# Design review: a nanobody against an HTH LytTR-type domain-containing protein

The target is an HTH LytTR-type domain-containing protein, and the sequence used may represent a single domain of it.

Target sequence: MMSVALDARNRYEDLDIKKDVIFFRLGAPGLVCFHGTNYNIRKRMTGEQIQELIHDASFFKVGSDCYVNIGRIADIENDRLYFGEKGPESKSLPVSKRNQQTLRSLISSAR

The binder was a 122-residue nanobody (VHH).

Starting design: EVQLVESGGGVVQPGGSLRLSCAASGFFDSYDPMYWYRQAAGIERELIASINIDGATYYADSVKGRFTISRDNSENTMYLQMNSLRAEDTGLYYCVKWGDEFEDEIEGNKVWGQGTLVTVSS

Folding the sequences together gives this model.
């Protein structure tokens, strides 16, 4: 389990990547950008840590460098993944029809 | 740290057109949506348009059909094409995105550009 500290303004807390992150992206070598609903955090990670992350069953590859948290998908509609309420400032991701079929199956299996 | 710089504001006649640009420098995650806000004198900032990585857009009712947001991910640039401008479109126009914190500091802060002034004069 990988933990990430939260903003000092609110209090230091352990952030459970598998619970709090909606998707992550691989950037420049050794950098991972974790997306929350209303934040981003970049973290330097070793090659081994990245391999553990991208092979974790909690995440599904939706692009060449983009992995979505299956447990945080709230809706799949109009070829897009949504992670909560659909507001004008909300994050969402495009998703192929093939990946939608796979994701719907994975979500059903996970509960 | 991402920095956002707007340009393209100016004085224009009613019915005229302007094209705003927002150049992003520093770290920039193209999977974040980008936003245009505007602020007229004495009024709170208003979200007027947004665009996602795949080009999906949102427009406020006040600008729908007149403004077009676009982005060029290869140039890390966002645009706002403003047509059929009206006096009520006068204001400061801001480019906005979610901030990218490094390491363990998380703050749900938006990063704002300096703004570019649009004046629609009669």
């Amino acid at each position: 389990m990988m933990s990430v500290a939260l903003d000092a303004r609110n209090r230091y807390e352990d952030l459970d990547i598998k619970k709090d992150v909606i998707f992550f992206r691989l950037g420049a070598p050794g950098l991972v950008c974790f997306h929350g609903t209303n934040y981003n955090i970049r973290k330097r990670m070793t090659g081994e840590q990245i391999q553990e992350l991208i092979h974790d069953a909690s995440f599904f590859k939706v692009g060449s460098d983009c992995y979505v948290n299956i447990g945080r998908i709230a809706d799949i509609e109009n070829d897009r993944l949504y992670f909560g309420e659909k507001g004008p400032e909300s994050k969402s991701l495009p998703v192929s029809k093939r990946n939608q079929q796979t994701l719907r199956s994975l979500i059903s299996s996970a509960r | 740290e991402v920095q956002l710089v707007e340009s393209g504001g100016g004085v224009v006649q009613p019915g005229g057109s302007l094209r705003l640009s927002c150049a992003a420098s520093g770290f920039f995650d193209s999977y974040d949506p980008m936003y245009w806000y505007r602020q007229a004198a004495g009024i709170e900032r208003e979200l007027i348009a947004s665009i996602n990585i795949d080009g999906a857009t949102y427009y406020a009712d006040s600008v729908k059909g007149r403004f077009t947001i676009s982005r060029d991910n290869s140039e890390n640039t966002m645009y706002l094409q403003m047509n059929s401008l009206r006096a009520e479109d006068t204001g400061l126009y801001y480019c906005v995105k979610w901030g990218d914190e490094f390491e363990d500091e998380i703050e749900g802060n938006k990063v704002w550009g300096q703004g570019t002034l649009v004046t629609v004069s009669s």

The site lay mainly on strands and loops. It included the target's Y39–R44 strand, a neighboring surface bearing F23, R25, L31, C33 and H35, and the G87–P94 loop with nearby R80. Numbering runs sequentially along each chain and follows no antibody scheme. All structures and outcomes described here were computed, and none was measured.

## 1. A56L

Binder A56, in CDR2, only grazed target R80. Changing it to leucine was predicted to be harmless but no help, so the baseline stood. The longer side chain packed against R80, but contact with a flexible, charged residue may have been worth little.

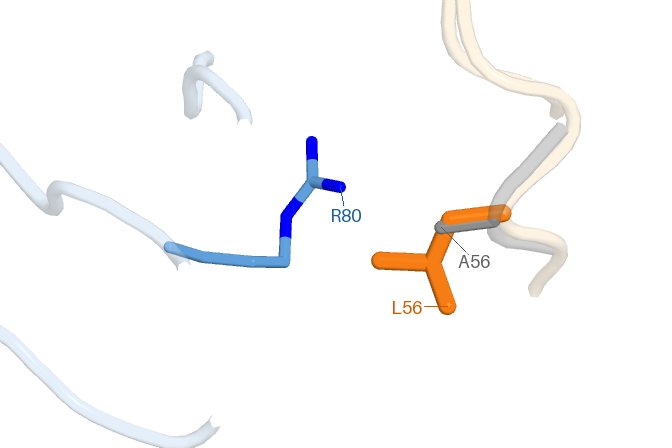
A56L beside target R80, with the old side chain in gray, the new one in orange and target residues in blue. These views use one predicted model apiece and draw its polar contacts as dashes; a bond that most other predictions lack is treated as absent in the text.

## 2. D104G

In CDR3, D104 formed a salt bridge with target K43. The calculation favored glycine, and D104G entered the baseline. G104 gave up the bridge and only brushed target I41, so its contacts do not explain the gain. Glycine's backbone freedom may have let the loop settle better along the target strand.

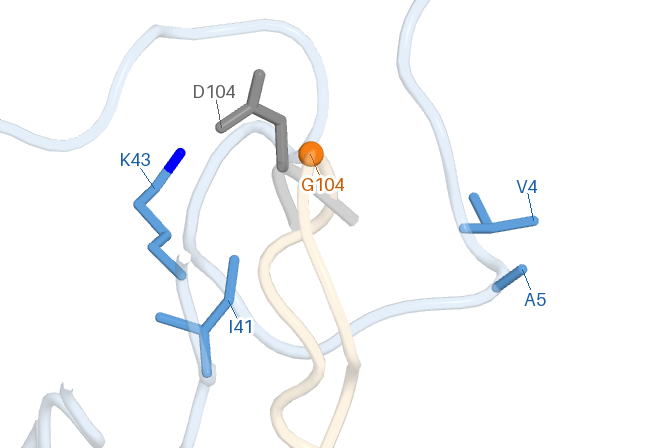
D104G with target V4, A5, I41 and K43.

## 3. F102V

The ring of CDR3 residue F102 rested on target L31 and R42. Valine was expected to hurt and was not kept. It lost L31 and scarcely reached R42, suggesting that a short, branched side chain could not span this patch.

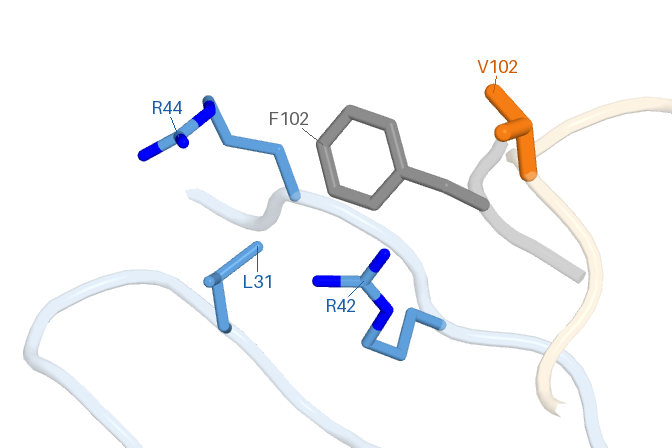
F102V with target L31, R42 and R44.

## 4. N52R

N52, in CDR2, made only glancing contact with target R80 and S92. Arginine was predicted to be helpful and was carried forward. It hydrogen-bonded to the backbone of target P88 and S90, probably because its length brought donor groups within reach of the loop's carbonyls. Elsewhere, binder P33 gained packing on target K91, and binder E103 gained a hydrogen bond to the backbone of target R44.

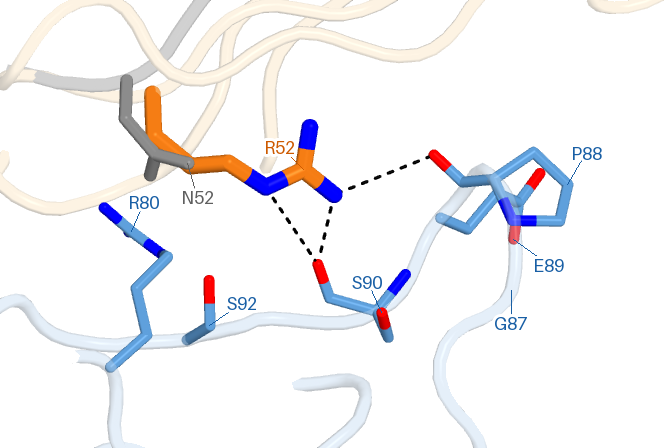
N52R with target R80, P88, E89, S90 and S92.

## 5. R52S+F102W

Binder R52 held the backbone of target P88 and S90, while binder F102 lay against target L31 and R42. The pair was strongly disfavored by the calculation and was dropped. Serine lost the loop hydrogen bonds, whereas tryptophan kept the same packing partners, although other CDR3 contacts shifted. The missing arginine is a plausible cause, but neither mutation was tested alone.

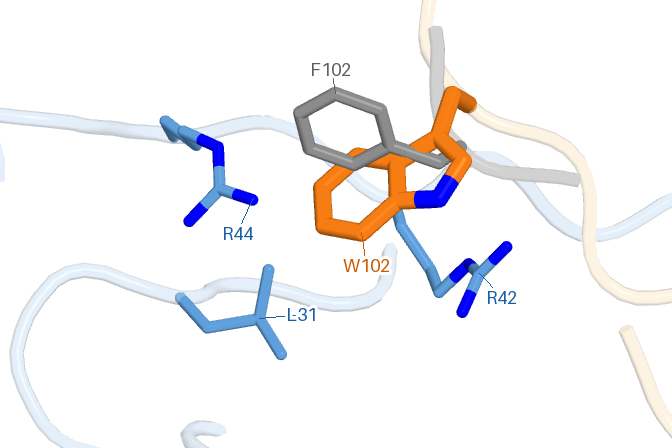
F102W with target L31, R42 and R44.

## 6. D100T

CDR3 residue D100 packed against target N40 and R42 and formed a salt bridge with the latter. Threonine was expected to make little difference, and the aspartate stayed. T100 hydrogen-bonded to target N40 and packed against N40 and I41, which may have offset the lost charge pair.

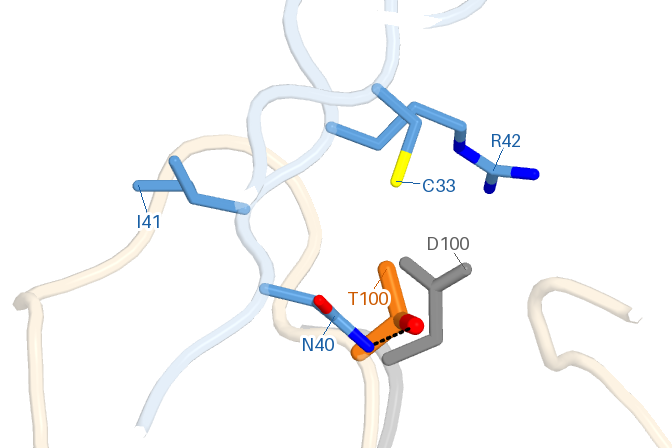
D100T with target C33, N40, I41 and R42.

## 7. G104N+I106A

Within CDR3, G104 lightly touched target N10, R11, Y12 and I41. Binder I106 nestled against target N10, Y12, L15 and Y39 and shared a backbone hydrogen bond with N10. The combination was predicted to be harmful and was set aside. N104 packed against target Y12 and A106 against target I41, but the isoleucine's contacts were gone, and binder F102 left target L31. Lost hydrophobic bulk, lost glycine flexibility or both could be responsible.

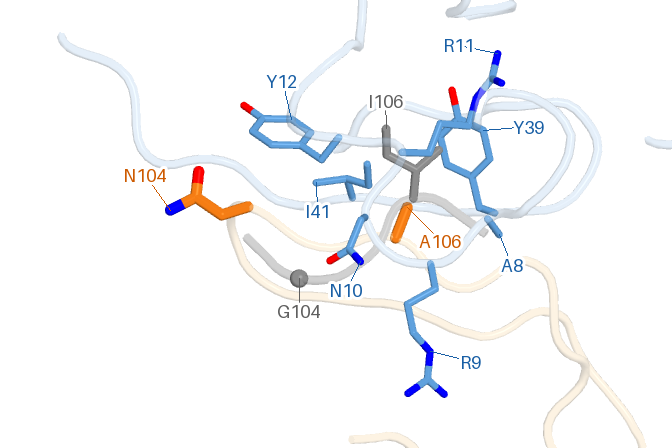
G104N+I106A with target N10, R11, Y12, Y39 and I41.

## 8. E103W

E103, in CDR3, paired its backbone with that of target R42, hydrogen-bonded to the backbone of target R44 and lay against target Y12 and K43. Tryptophan was expected to hurt badly, and the baseline was retained. The variant gave no reliable binding pose, so its contacts could not be read. A bulky ring may not fit where the chains run so close.

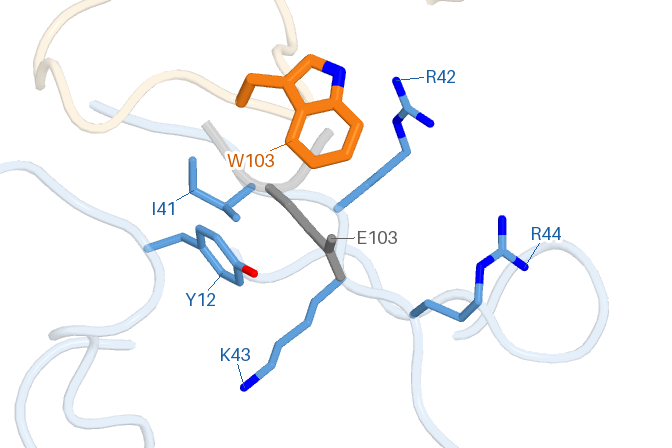
E103W laid onto the earlier design's pose, with target Y12, I41, R42, K43 and R44.

## 9. W98L

Near the start of CDR3, W98 leaned on target N38 and K91. The calculation strongly disfavored leucine, which was not adopted. L98 packed against target N38 and Y39 but no longer against K91. Binder P33 also lost target K91, and binder R52 and E103 lost their hydrogen bonds to target P88 and R44, respectively. Leucine seems to have unsettled the interface well beyond its own position.

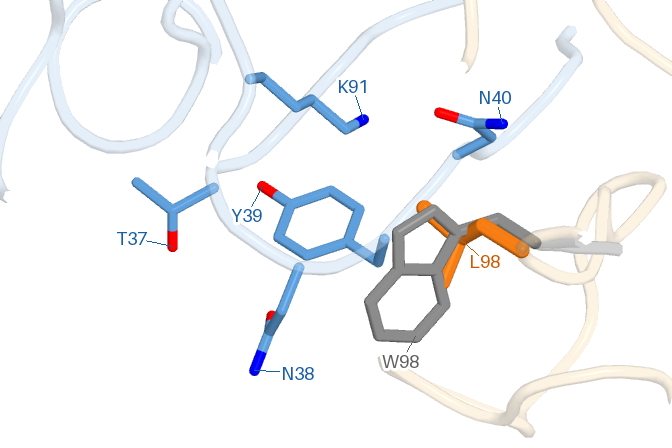
W98L with target N38, Y39, N40 and K91.

## 10. F27T+W98A

F27 in CDR1 rested on target R42, and W98 in CDR3 on target N38 and K91. Mutating them together was predicted to be very harmful, and neither change was kept. The binder could not be placed on the target with confidence. Removing aromatic packing from separate loops may have left too little support, but each mutation's share is unknown.

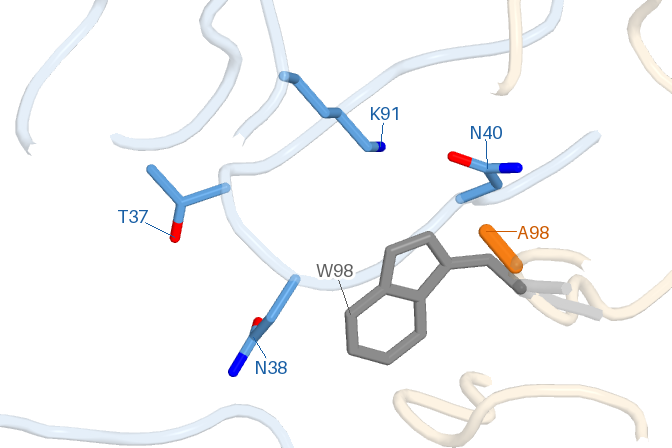
W98A with target T37, N38, N40 and K91.

## 11. D32T

CDR1 residue D32 hydrogen-bonded to target H35 and N40 and formed a salt bridge with target K91. Threonine was disfavored by the calculation, leaving the baseline unchanged. It kept only the bond to N40, and binder D100 traded its contacts with target R42 for a hydrogen bond to N40. The likeliest cost was the loss of a negative charge opposite K91.

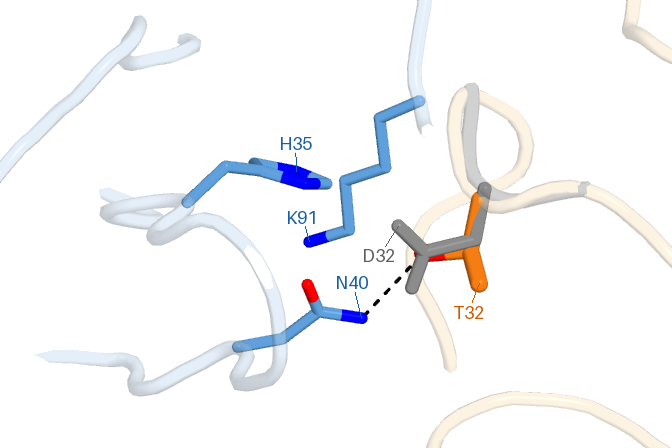
D32T with target H35, N40 and K91.

## 12. Y31F

Y31, also in CDR1, sat among target F23, R25, C66 and L93. Removing its hydroxyl was expected to hurt, so tyrosine remained. Phenylalanine kept R25 and C66 but lost F23 and L93, and binder R52 exchanged its bond to target P88 for one to target S92. The hydroxyl had no identified hydrogen bond and may instead have helped fill the site or position the ring.

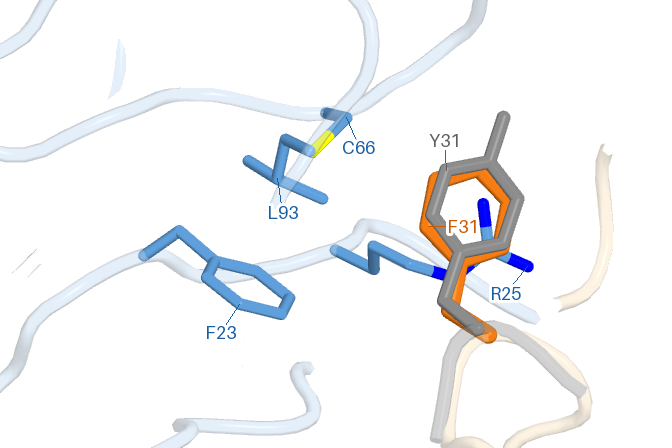
Y31F with target F23, R25, C66 and L93.

## 13. E107P

In CDR3, E107 only skimmed target N38 and Y39. Proline was expected to help and became part of the baseline. Its ring packed against target Y39, and binder F27 gained contact with target L31, although binder D32 lost its bond to target H35. Proline probably supplied a compact nonpolar surface and may also have stiffened the loop in a useful shape.

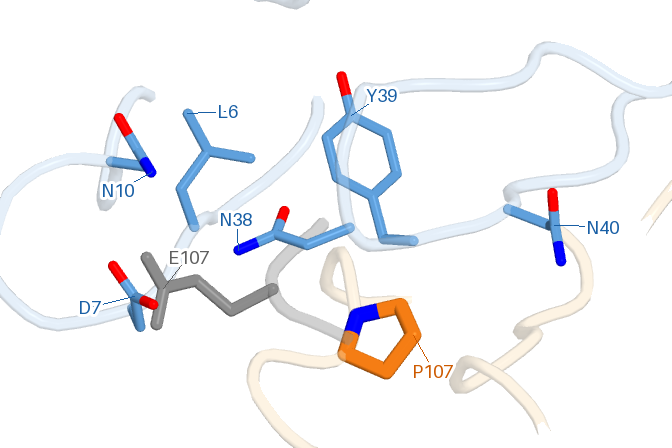
E107P with target L6, D7, N10, N38, Y39 and N40.

## 14. D54G+W98N

D54 in CDR2 formed a salt bridge with target R80 and packed against target P94, while binder W98 now contacted target N38, E89 and K91. The calculation favored the pair, and both mutations were carried forward.

G54 made only faint contact with its old partners, and N98 kept target N38. Binder I53 gained a backbone hydrogen bond to target R80, binder A56 packed against R80, and binder S50 bonded to the backbone of target P88. A close approach between the positive charges of binder R52 and target R80 disappeared, as did the salt bridge from binder K110 to target E89. A better-seated CDR2 could explain the gain, and asparagine may suit the polar surroundings of position 98 better than leucine did. Neither mutation was isolated, so neither can take the credit.

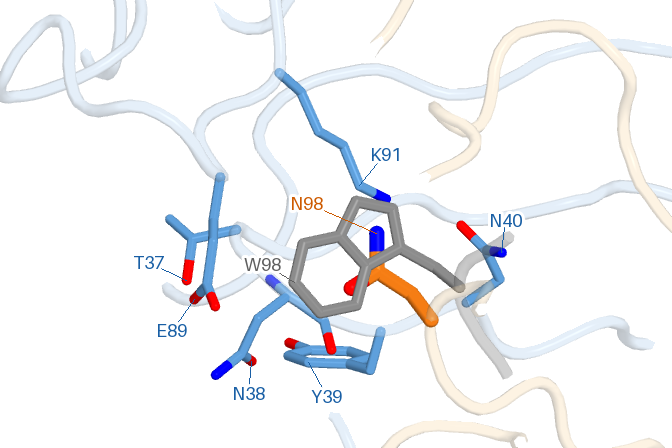
W98N with target N38, Y39, N40, E89 and K91.

## 15. G99Y+I106L

CDR3 residue G99 paired its backbone with that of target N40, and binder I106 lay against target L15, Y39 and I41. This variant was predicted to be very harmful and was discarded. Y99 preserved the backbone pairing, but L106 held only Y39, and binder D100 lost its packing on target R42. Crowding at position 99 and a poorer shape match at 106 are both plausible.

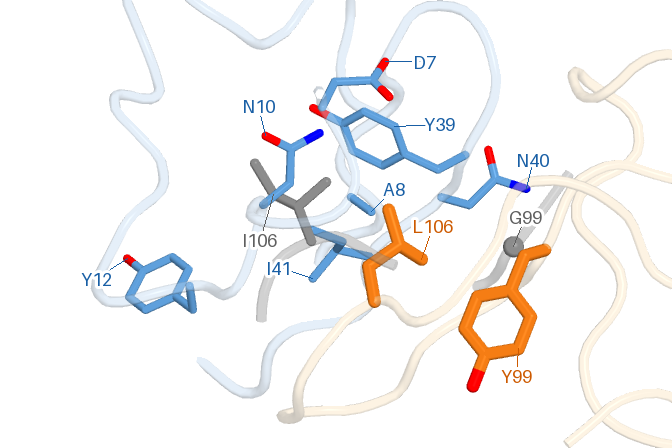
G99Y+I106L with target N10, Y12, Y39, N40 and I41.

## 16. D29H

D29, in CDR1, packed against target R25, C33 and H35, with a salt bridge to R25 and a hydrogen bond to H35. Histidine was expected to hurt greatly and was not retained. Only the C33 packing survived, and CDR3 contacts around target N38 and N40 were rearranged. A larger, mostly neutral ring apparently could not replace a small carboxylate beside R25.

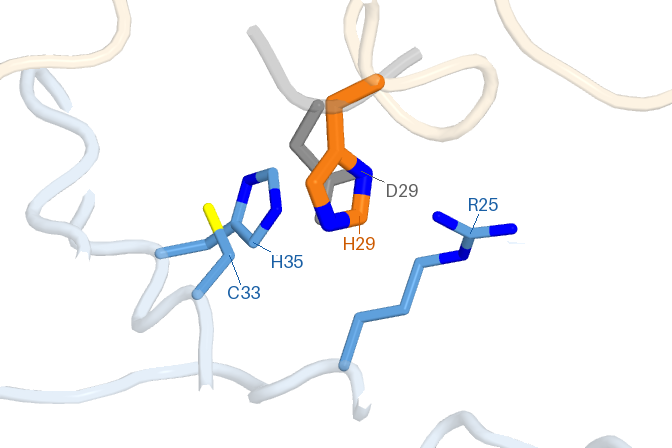
D29H with target R25, C33 and H35.

## 17. G99I

Binder G99 met target N40 through a backbone hydrogen bond. The calculation disfavored isoleucine, so glycine stayed. I99 kept that bond and added packing on target Y39, while binder I106 and K110 gained contacts with target D20 and E89, respectively. These gains do not account for the result. A branched side chain may have strained a backbone shape that glycine adopts easily.

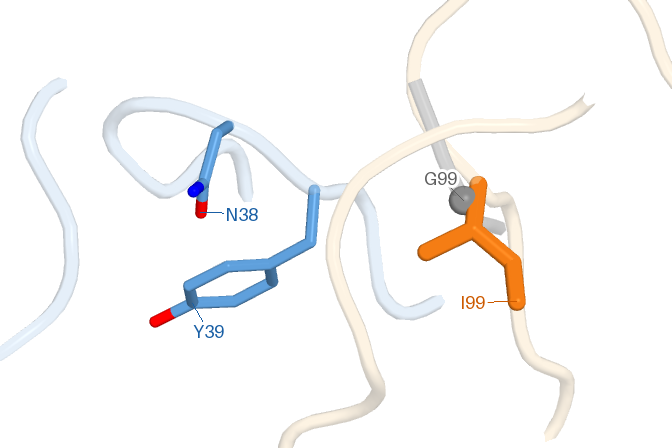
G99I with target N38 and Y39.

## 18. S50Y+G108S

S50 in CDR2 hydrogen-bonded to the backbone of target P88, whereas G108 in CDR3 had no consistent partner on the target. Together the mutations were strongly disfavored by the calculation, and the baseline stood. Y50 replaced the hydrogen bond with packing on P88, and S108 just reached target N38. Binder R52 lost its bond to P88 while gaining one to target S90. Tyrosine may have crowded the target loop, though losing glycine at 108 could also have mattered.

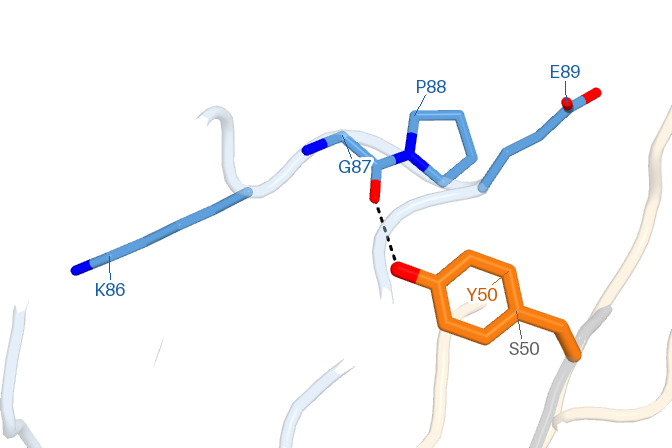
S50Y with target K86, G87, P88 and E89, with the old binder laid onto the new pose.

## The best design

The best design carried N52R+D54G+W98N+D104G+E107P. The calculation favored it over the start by a wide margin, and its interface was predicted with confidence.

Final design: EVQLVESGGGVVQPGGSLRLSCAASGFFDSYDPMYWYRQAAGIERELIASIRIGGATYYADSVKGRFTISRDNSENTMYLQMNSLRAEDTGLYYCVKNGDEFEGEIPGNKVWGQGTLVTVSS

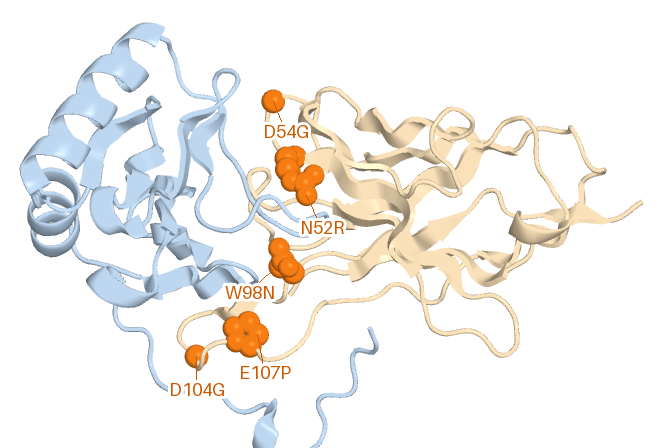
The whole final complex, with the target in pale blue, the binder in pale orange and the side chains that differ from the start as orange spheres.

## What this target wants from a binder

In CDR1, the predictions favor aspartate at 29 facing target R25 and H35, aspartate at 32 facing target K91, and tyrosine at 31 among target F23, R25, C66 and L93. In CDR2, they favor hydrogen bonds to the target backbone around P88 and S90, supplied by a long arginine at 52 and probably a small serine at 50.

The favored CDR3 runs along target N40–R44, pairing through its backbone at 99, 101 and 103. It fared best with glycine at 99 and 104, phenylalanine at 102 over target L31 and R42, and proline at 107 against target Y39, probably aided by isoleucine at 106. Asparagine at 98 and glycine at 54 are supported only as a pair. Leucine at 56 and threonine at 100 were tolerated without benefit.

The predictions argue against removing the acids at binder positions 29 and 32 or the hydroxyl at 31, shrinking 102, adding bulk at 99 or 103, and placing leucine at 98. They also caution against preserving every salt bridge: favored variants gave up those from binder positions 54 and 104, while the CDR1 bridges and the backbone pairing remained.